The patch of Ribonuclease H that this nanobody covers is a short stretch of helix and the loop that follows it, where arginines sit among a leucine, a tyrosine, a histidine and a proline. Every structure and binding effect described here is computed, so each is at best a reasonable guess and none is a measurement.

The target sequence: MKLILHTDGAARGNPGPAGIGIVIQDEAGTTLAELGEYIGETTNNVAEYRALLRALQEARRLGADSVGIRADSELLVRQVNGQYRVRHPNLVPLHAAVMAELKDFTSFSIAHVPRKENARADALANWALDQTKLAPGKLS

The starting nanobody: QVQLQESGGGLVQAGGSLRLSCAASGSISSIRARTWYRQAPGKQREWVATMYGMGEKEYASSVEGRFTLSRDNAKNTVYLQMNSLKPEDTAVYYCNLDDPLGDYWGQGTQVTVSS

The two are predicted to dock like this:
């Protein structure tokens, strides 16, 4: 079974309170899972990686053999595709964890999508942040 | 073959600013990333900031909000604007250029921040 994973990480401040949003669909476009989660204080790029890692774990729980990943972070997409080296010390272990998860799938693809095409994942990430009693103005 | 020349280092009081430059010359094909590292005496070399080929930028948490990358493509130069400098920023700053044909380093420029 191939699943399509839409992921988004958001931080209010860089670093600041952060959330992740995940939408998992089958190839027919049926939504199988939606997840929003507060992940503590961190940076935007760490949040993007944690969203992907969490989505891969959920895809495995749902029994996926293959995944198609959609993210609005060019940096994440190019680092996972091997086009960019990972240099930030906080991203190195997350990239390694993502690559380890991807190794257990029969195949994967990853592509950048514009934020407008990732709106539901973005909404879930922001919903998770809103549930923390941290108003946007208090997070900076 | 690519050569890198850093410049703009010096002595500055805490709270001051410096702009480092890294000018690249030679046979540049496709720049994947240009990176600043720094090394203080007795410490390991530390990643500071990277500008990727598509213009994406990353900063170490210790410099986020104070340091800014920019570039001048006509001069093959990347800049590091360093504001609100602290004594902890004292180090030799090295420029690195990551290109499919090679991994190139400058000789470094000293930045000293006095209290």
């Amino acid at each position: 079974m191939k699943l399509i994973l839409h992921t988004d990480g958001a931080a209010r401040g860089n670093p600041g309170p952060a959330g992740i949003g995940i939408v998992i669909q089958d190839e027919a476009g049926t939504t199988l899972a939606e997840l929003g989660e507060y992940i503590g204080e961190t940076t935007n790029n760490v949040a993007e990686y944690r969203a992907l890692l969490r989505a891969l774990q959920e895809a495995r729980r749902l029994g996926a053999d293959s995944v198609g990943i959609r993210a609005d972070s060019e940096l994440l997409v190019r680092q996972v595709n091997g086009q960019y080296r990972v240099r930030h010390p906080n991203l190195v272990p997350l990239h390694a964890a993502v690559m380890a998860e991807l190794k257990d799938f029969t195949s994967f693809s990853i592509a950048h999508v514009p934020r407008k095409e990732n709106a539901r994942a973005d909404a879930l990430a922001n919903w998770a942040l809103d549930q923390t009693k941290l108003a946007p103005g208090k997070l900076s | 073959q690519v050569q890198l020349q850093e410049s703009g280092g010096g002595l500055v009081q805490a709270g001051g600013s410096l702009r480092l430059s890294c000018a690249a010359s030679g046979s540049i094909s496709s720049i994947r990333a240009r990176t600043w590292y720094r090394q203080a005496p007795g410490k390991q070399r530390e990643w500071v900031a990277t500008m990727y080929g598509m213009g994406e930028k990353e900063y170490a948490s210790s410099v986020e909000g104070r340091f800014t990358l920019s570039r001048d493509n006509a001069k093959n130069t990347v800049y590091l604007q360093m504001n609100s400098l602290k004594p902890e920023d004292t180090a030799v700053y090295y420029c690195n250029l990551d290109d499919p044909l090679g991994d190139y380093w400058g000789q470094g420029t000293q930045v000293t921040v006095s209290s």

Numbering runs sequentially along each chain, without an antibody scheme. At the start, the nanobody's CDR2 lies across the target's L75, R78 and Y84, while CDR1 and CDR3 meet the target's R85 and R87. Each design makes one change to the current lead, which is initially the starting nanobody.

## Design 1: Y to D at position 52

The binder's Y52, in CDR2, rests against the target's L75 and Y84 and hydrogen bonds to its Q79. Of the current lead and the aspartate variant, the lead is predicted to be the better binder by far. The variant finds no reliable placement, probably because a short, charged side chain cannot replace a ring on this largely nonpolar spot.

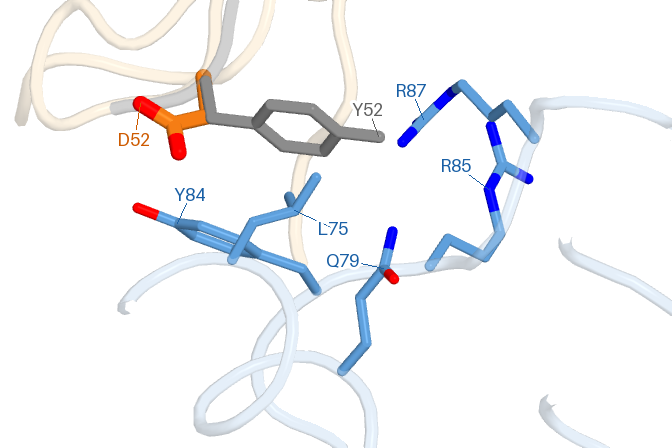
Y to D at position 52, laid onto the earlier design's pose near the target's L75, Q79 and Y84, with the old side chain gray, the new one orange and target residues blue. Each close-up shows one of several predicted models, with close polar atoms joined by dashes; the text follows the consensus of the predictions, so the two can differ.

## Design 2: Y to I at position 52

Isoleucine now replaces the tyrosine lying on the target's L75 and Y84. Predicted affinity falls sharply, with no convincing pose. Being hydrophobic seems insufficient here, as isoleucine lacks the ring's reach, flat face and hydroxyl.

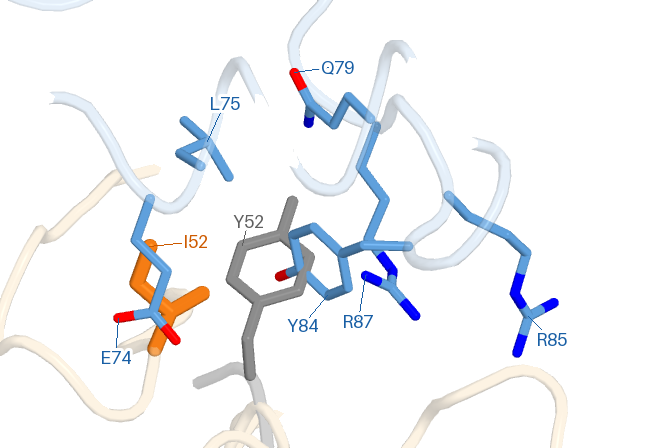
Y to I at position 52, with the target's L75, Q79 and Y84.

## Design 3: Y to G at position 52

Glycine removes the side chain that meets the target's L75, Q79 and Y84. The computed consequence is much weaker binding. The pose is again uncertain, which suggests that the ring helps seat CDR2.

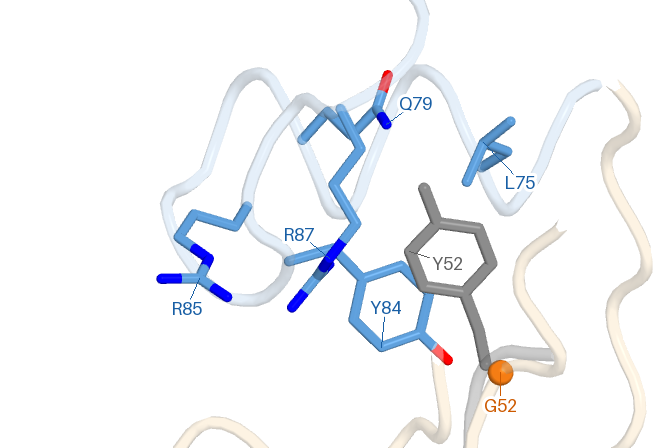
Y to G at position 52, laid onto the earlier design's pose beside the target's L75, Q79 and Y84.

## Design 4: R to T at position 32

The binder's R32, in CDR1, only grazes the target's Q83 and Y84. The threonine variant is modelled as a worse binder than the current lead, and it has no dependable pose. Such faint contacts do not explain the loss.

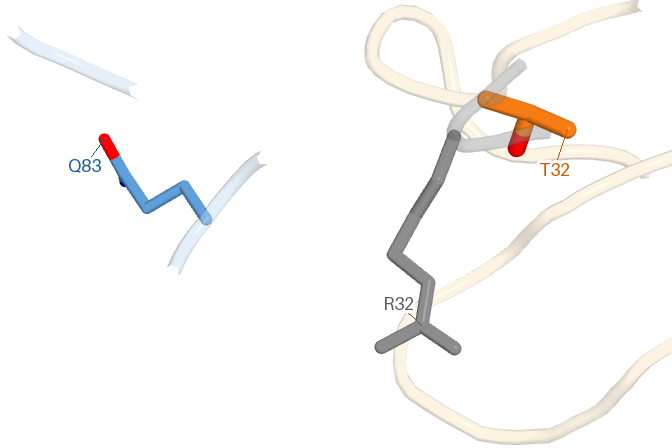
R to T at position 32, with the target's Q83.

## Design 5: T to S at position 50

The binder's T50, in CDR2, sits against the target's R87. The computed verdict on serine is beneficial, and this design becomes the current lead.

S50 only brushes that arginine. Elsewhere, the binder's M54 gains contact with the target's E74, and its Y52 loses the hydrogen bond to the target's Q79. Dropping a methyl group may let CDR2 settle differently, though the contacts give no clear reason for the gain.

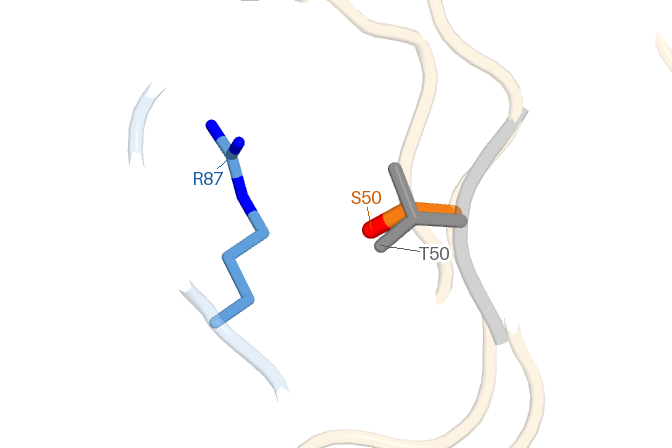
T to S at position 50, with the target's R87.

## Design 6: T to D at position 35

The binder's T35, in CDR1, touches the target's R87 and hydrogen bonds to it. Between the current lead and the aspartate variant, the prediction favors the variant, which takes over with S50 retained.

D35 keeps that contact and forms salt bridges with both R85 and R87 of the target. The binder's S50 now hydrogen bonds to R87, and its Y52 leans on the same arginine. The binder's E56 and E58 lose contact with the target's L75, and E58 also loses a hydrogen bond to the target's N45. A negative charge serving two arginines probably outweighs those losses.

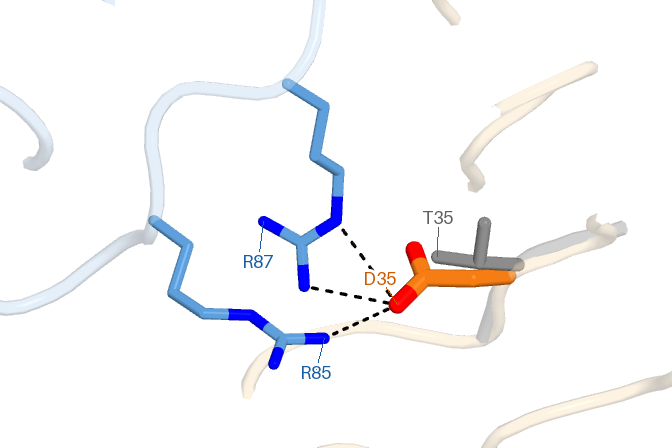
T to D at position 35, with the target's R85 and R87.

## Design 7: D to E at position 98

The binder's D98, in CDR3, lies against the target's R85 and forms salt bridges with R85 and R87. With glutamate, expected affinity decreases. E98 touches both arginines but bridges only to R87, so the extra carbon seems to carry the charge away from where the two can share it.

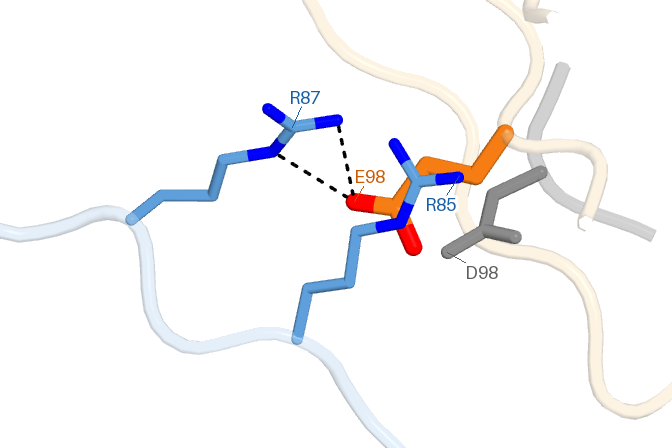
D to E at position 98, with the target's R85 and R87.

## Design 8: E to L at position 56

The binder's E56, in CDR2, contacts the target's E74 and Y84 and hydrogen bonds to Y84. Leucine here is predicted to weaken binding greatly, and no trustworthy pose emerges. Its nonpolar tip cannot accept a hydrogen bond, which may be what this position requires.

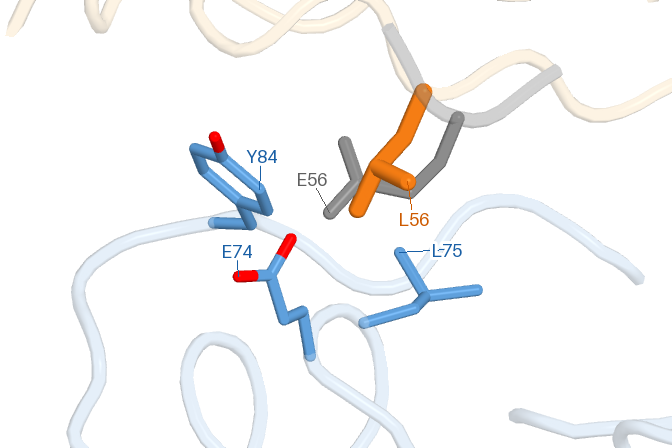
E to L at position 56, with the target's E74, L75 and Y84.

## Design 9: Y to E at position 52

In the current lead, the binder's Y52 nestles against the target's L75, Y84 and R87. The glutamate variant is computed to be a far worse binder and has no settled placement. Even with an arginine nearby, negative charge apparently cannot substitute for the ring's broad surface.

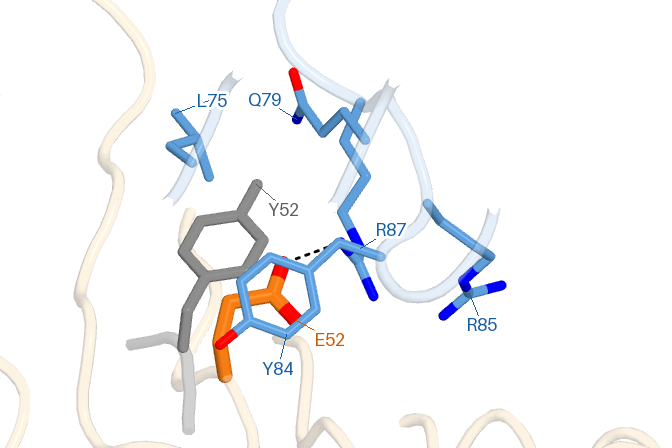
Y to E at position 52, with the target's L75, Y84 and R87.

## Design 10: E to D at position 58

The binder's E58, in CDR2, rests on the target's H88. The predicted verdict on aspartate is strongly detrimental. D58 trades that contact for a hydrogen bond to the target's N45, and the binder's E56 gains a salt bridge with the target's R78. Glutamate's reach may matter, but these contacts do not account for so large a drop.

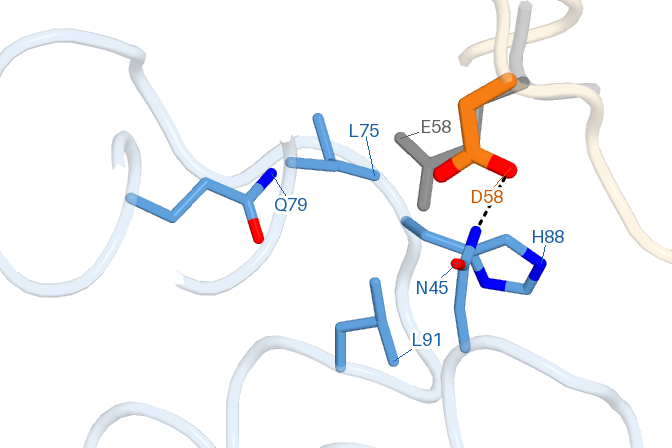
E to D at position 58, with the target's N45, L75 and H88.

## Design 11: N to D at position 96

The binder's N96, in CDR3, hydrogen bonds to the target's R85. Of the current lead and the aspartate variant, the lead is expected to bind better. D96 makes only glancing contact with R85. The binder's D35, D98 and D103 already pair with that arginine, so a neutral hydrogen-bonding partner may suit it better than another acid.

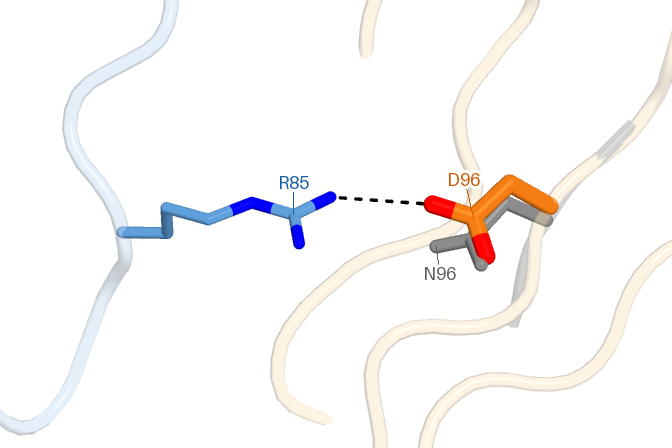
N to D at position 96, with the target's R85.

## Design 12: D to T at position 98

Threonine replaces the binder's aspartate that bridges to the target's R85 and R87. Modelled affinity drops steeply, and the pose becomes unreliable. A neutral side chain can make neither salt bridge, which likely explains why it fares worse than glutamate, which keeps one.

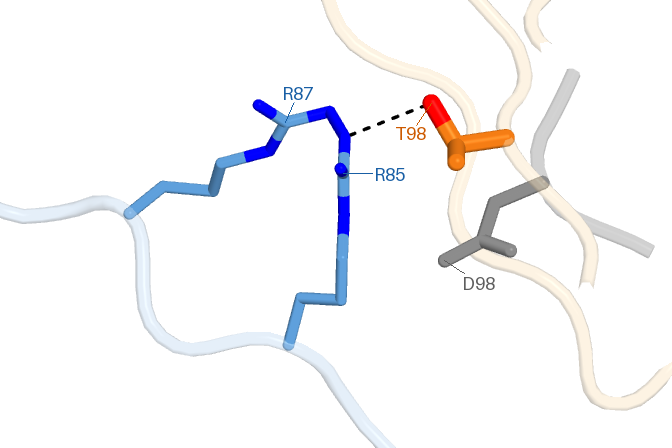
D to T at position 98, with the target's R85 and R87.

## Design 13: N to L at position 96

Leucine takes the place of the asparagine that hydrogen bonds to the target's R85. The predicted result is greatly weakened binding.

L96 has no consistent contact with the target. The binder's S50 and Y52 lose their hold on the target's R87, and its E58 shifts from the target's H88 to L75. Both replacements at position 96 lose the bond to R85, and a nonpolar one seems to unsettle the surrounding network too.

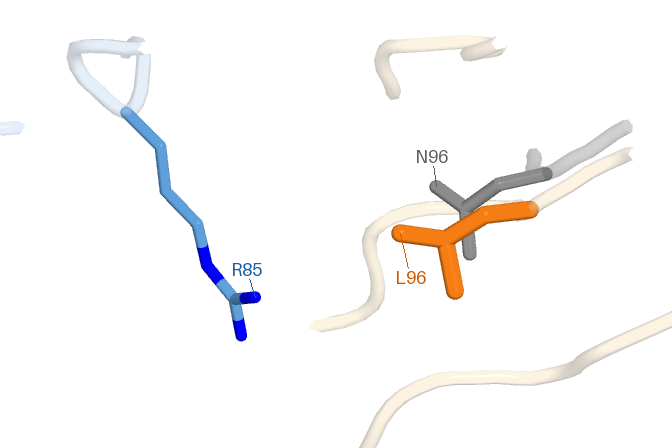
N to L at position 96, with the target's R85.

## Design 14: G to E at position 53

The binder's G53, in CDR2, makes only faint contact with the target's Y84. The glutamate variant is predicted to be a better binder than the current lead and succeeds it, keeping D35 and S50.

E53 forms a salt bridge with the target's R78 and lies against its Y84. The gain probably comes from filling a vacant spot with a side chain long enough to cover the ring and reach the positive charge.

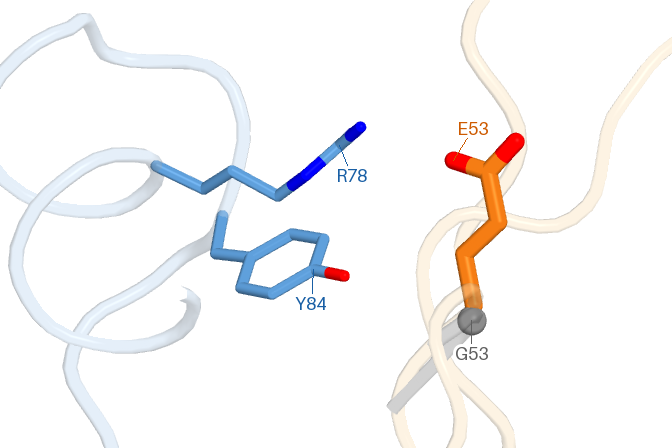
G to E at position 53, with the target's R78 and Y84.

## Design 15: E to D at position 56

The binder's E56 now touches the target's E74, L75 and Y84 and still hydrogen bonds to Y84. The computed verdict on shortening it to aspartate is heavily detrimental.

D56 just skims E74 and L75 and no longer bonds to Y84. The binder's E53 also loses its salt bridge to the target's R78, and its M54 loses a backbone hydrogen bond to the target's Y84. Taken with the leucine result, this suggests position 56 needs both length and a polar tip.

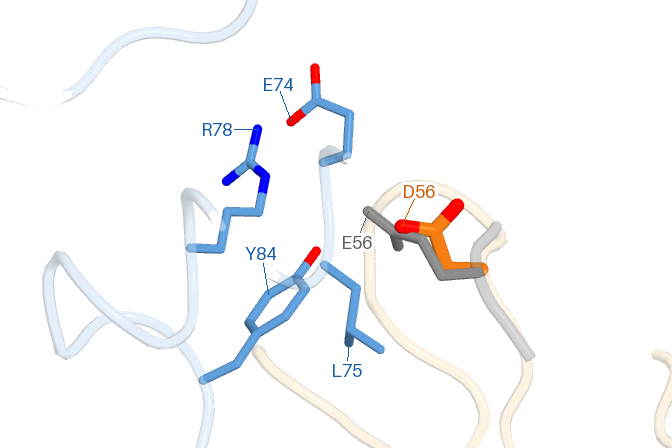
E to D at position 56, with the target's E74, L75, R78 and Y84.

## Design 16: D to Y at position 35

The binder's D35 pairs with the target's R85 and R87. Set against the tyrosine variant, the current lead is the better predicted binder.

Y35 touches R87 but makes no salt bridges. The binder's Y37 gains a hydrogen bond to that arginine, while S50 and Y52 lose their contacts with it and N96 loses its bond to the target's R85. As the threonine comparison also suggests, this site seems to prefer a negative charge.

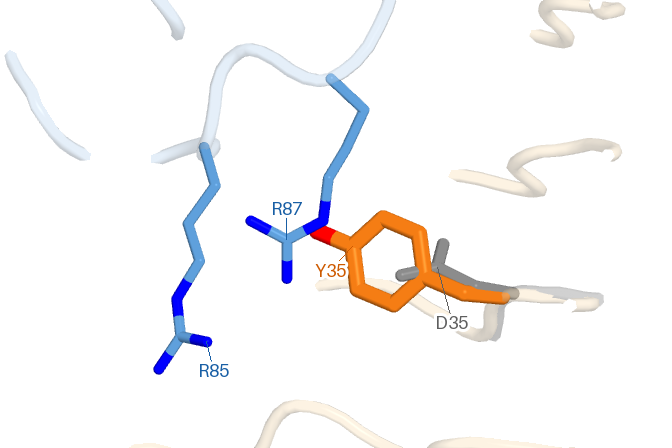
D to Y at position 35, with the target's R85 and R87.

## Design 17: Y to S at position 52

Serine replaces the binder's ring that lies among the target's L75, Y84 and R87. Predicted affinity plunges, and the variant cannot be placed with confidence. A hydroxyl alone appears insufficient, consistent with every other replacement here lacking the aromatic ring.

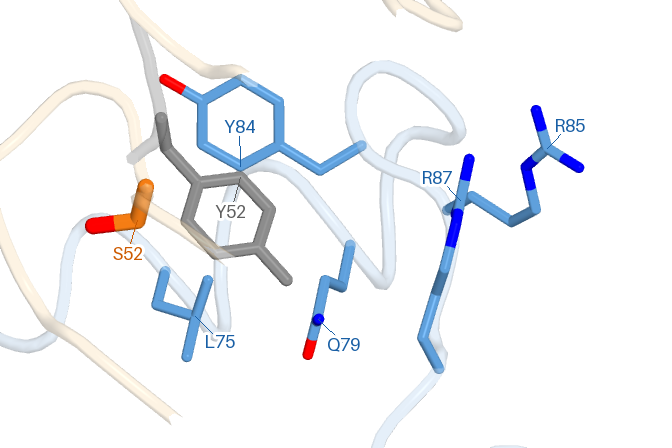
Y to S at position 52, with the target's L75, Y84 and R87.

## Design 18: D to Y at position 103

The binder's D103, in CDR3, forms a salt bridge with the target's R85. With tyrosine, computed binding is roughly preserved, and the current lead stays.

Y103 scarcely reaches R85, and the binder's N96 loses its hydrogen bond to it. The binder's D98 no longer lies against that arginine, though its salt bridge remains. The surviving bridges from D35 and D98 may make the one from position 103 dispensable.

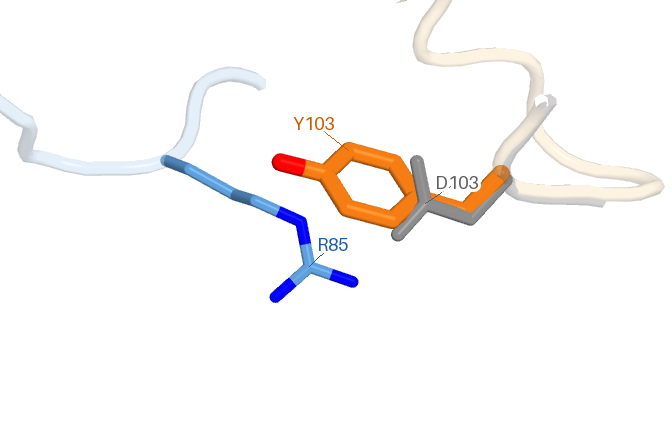
D to Y at position 103, with the target's R85.

## What this target wants

The best design overall is design 14, which carries T to D at position 35, T to S at position 50 and G to E at position 53. It is predicted to bind far better than the starting nanobody, although its modelled interface is only moderately confident.

Its sequence: QVQLQESGGGLVQAGGSLRLSCAASGSISSIRARDWYRQAPGKQREWVASMYEMGEKEYASSVEGRFTLSRDNAKNTVYLQMNSLKPEDTAVYYCNLDDPLGDYWGQGTQVTVSS

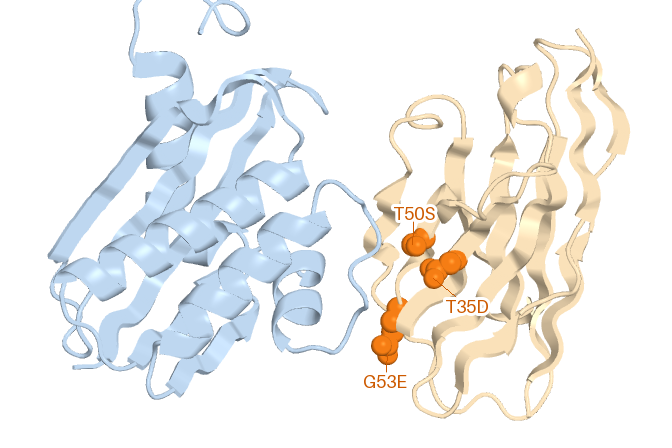
The whole final complex, with the target pale blue, the binder pale orange and the side chains that differ from the start as orange spheres.

The predictions favor precisely placed acids facing the target's arginines. Aspartates at binder positions 35 and 98 each engage both R85 and R87, and glutamate at 53 reaches R78. Neutral polar side chains complete the network, with binder S50 bonding to the target's R87 and binder N96 to its R85. Position 103 tolerates losing its charge, at least to tyrosine.

Around the target's L75 and Y84, the predictions favor a tyrosine ring at binder position 52 and full-length glutamates at 56 and 58. The binder's R32 is also preferred to threonine, for unclear reasons. Its framework W47, on the target's R87, H88 and P89, and its M54, on E74, R78 and Y84, add to the interface but are untested.

What the predictions discourage is removing the ring at 52, putting leucine at 56 or 96, neutralizing 35 or 98, or adding another acid at 96. Even swapping aspartate and glutamate is predicted to weaken binding at 56, 58 and 98, so an acid's length appears to matter along with its charge.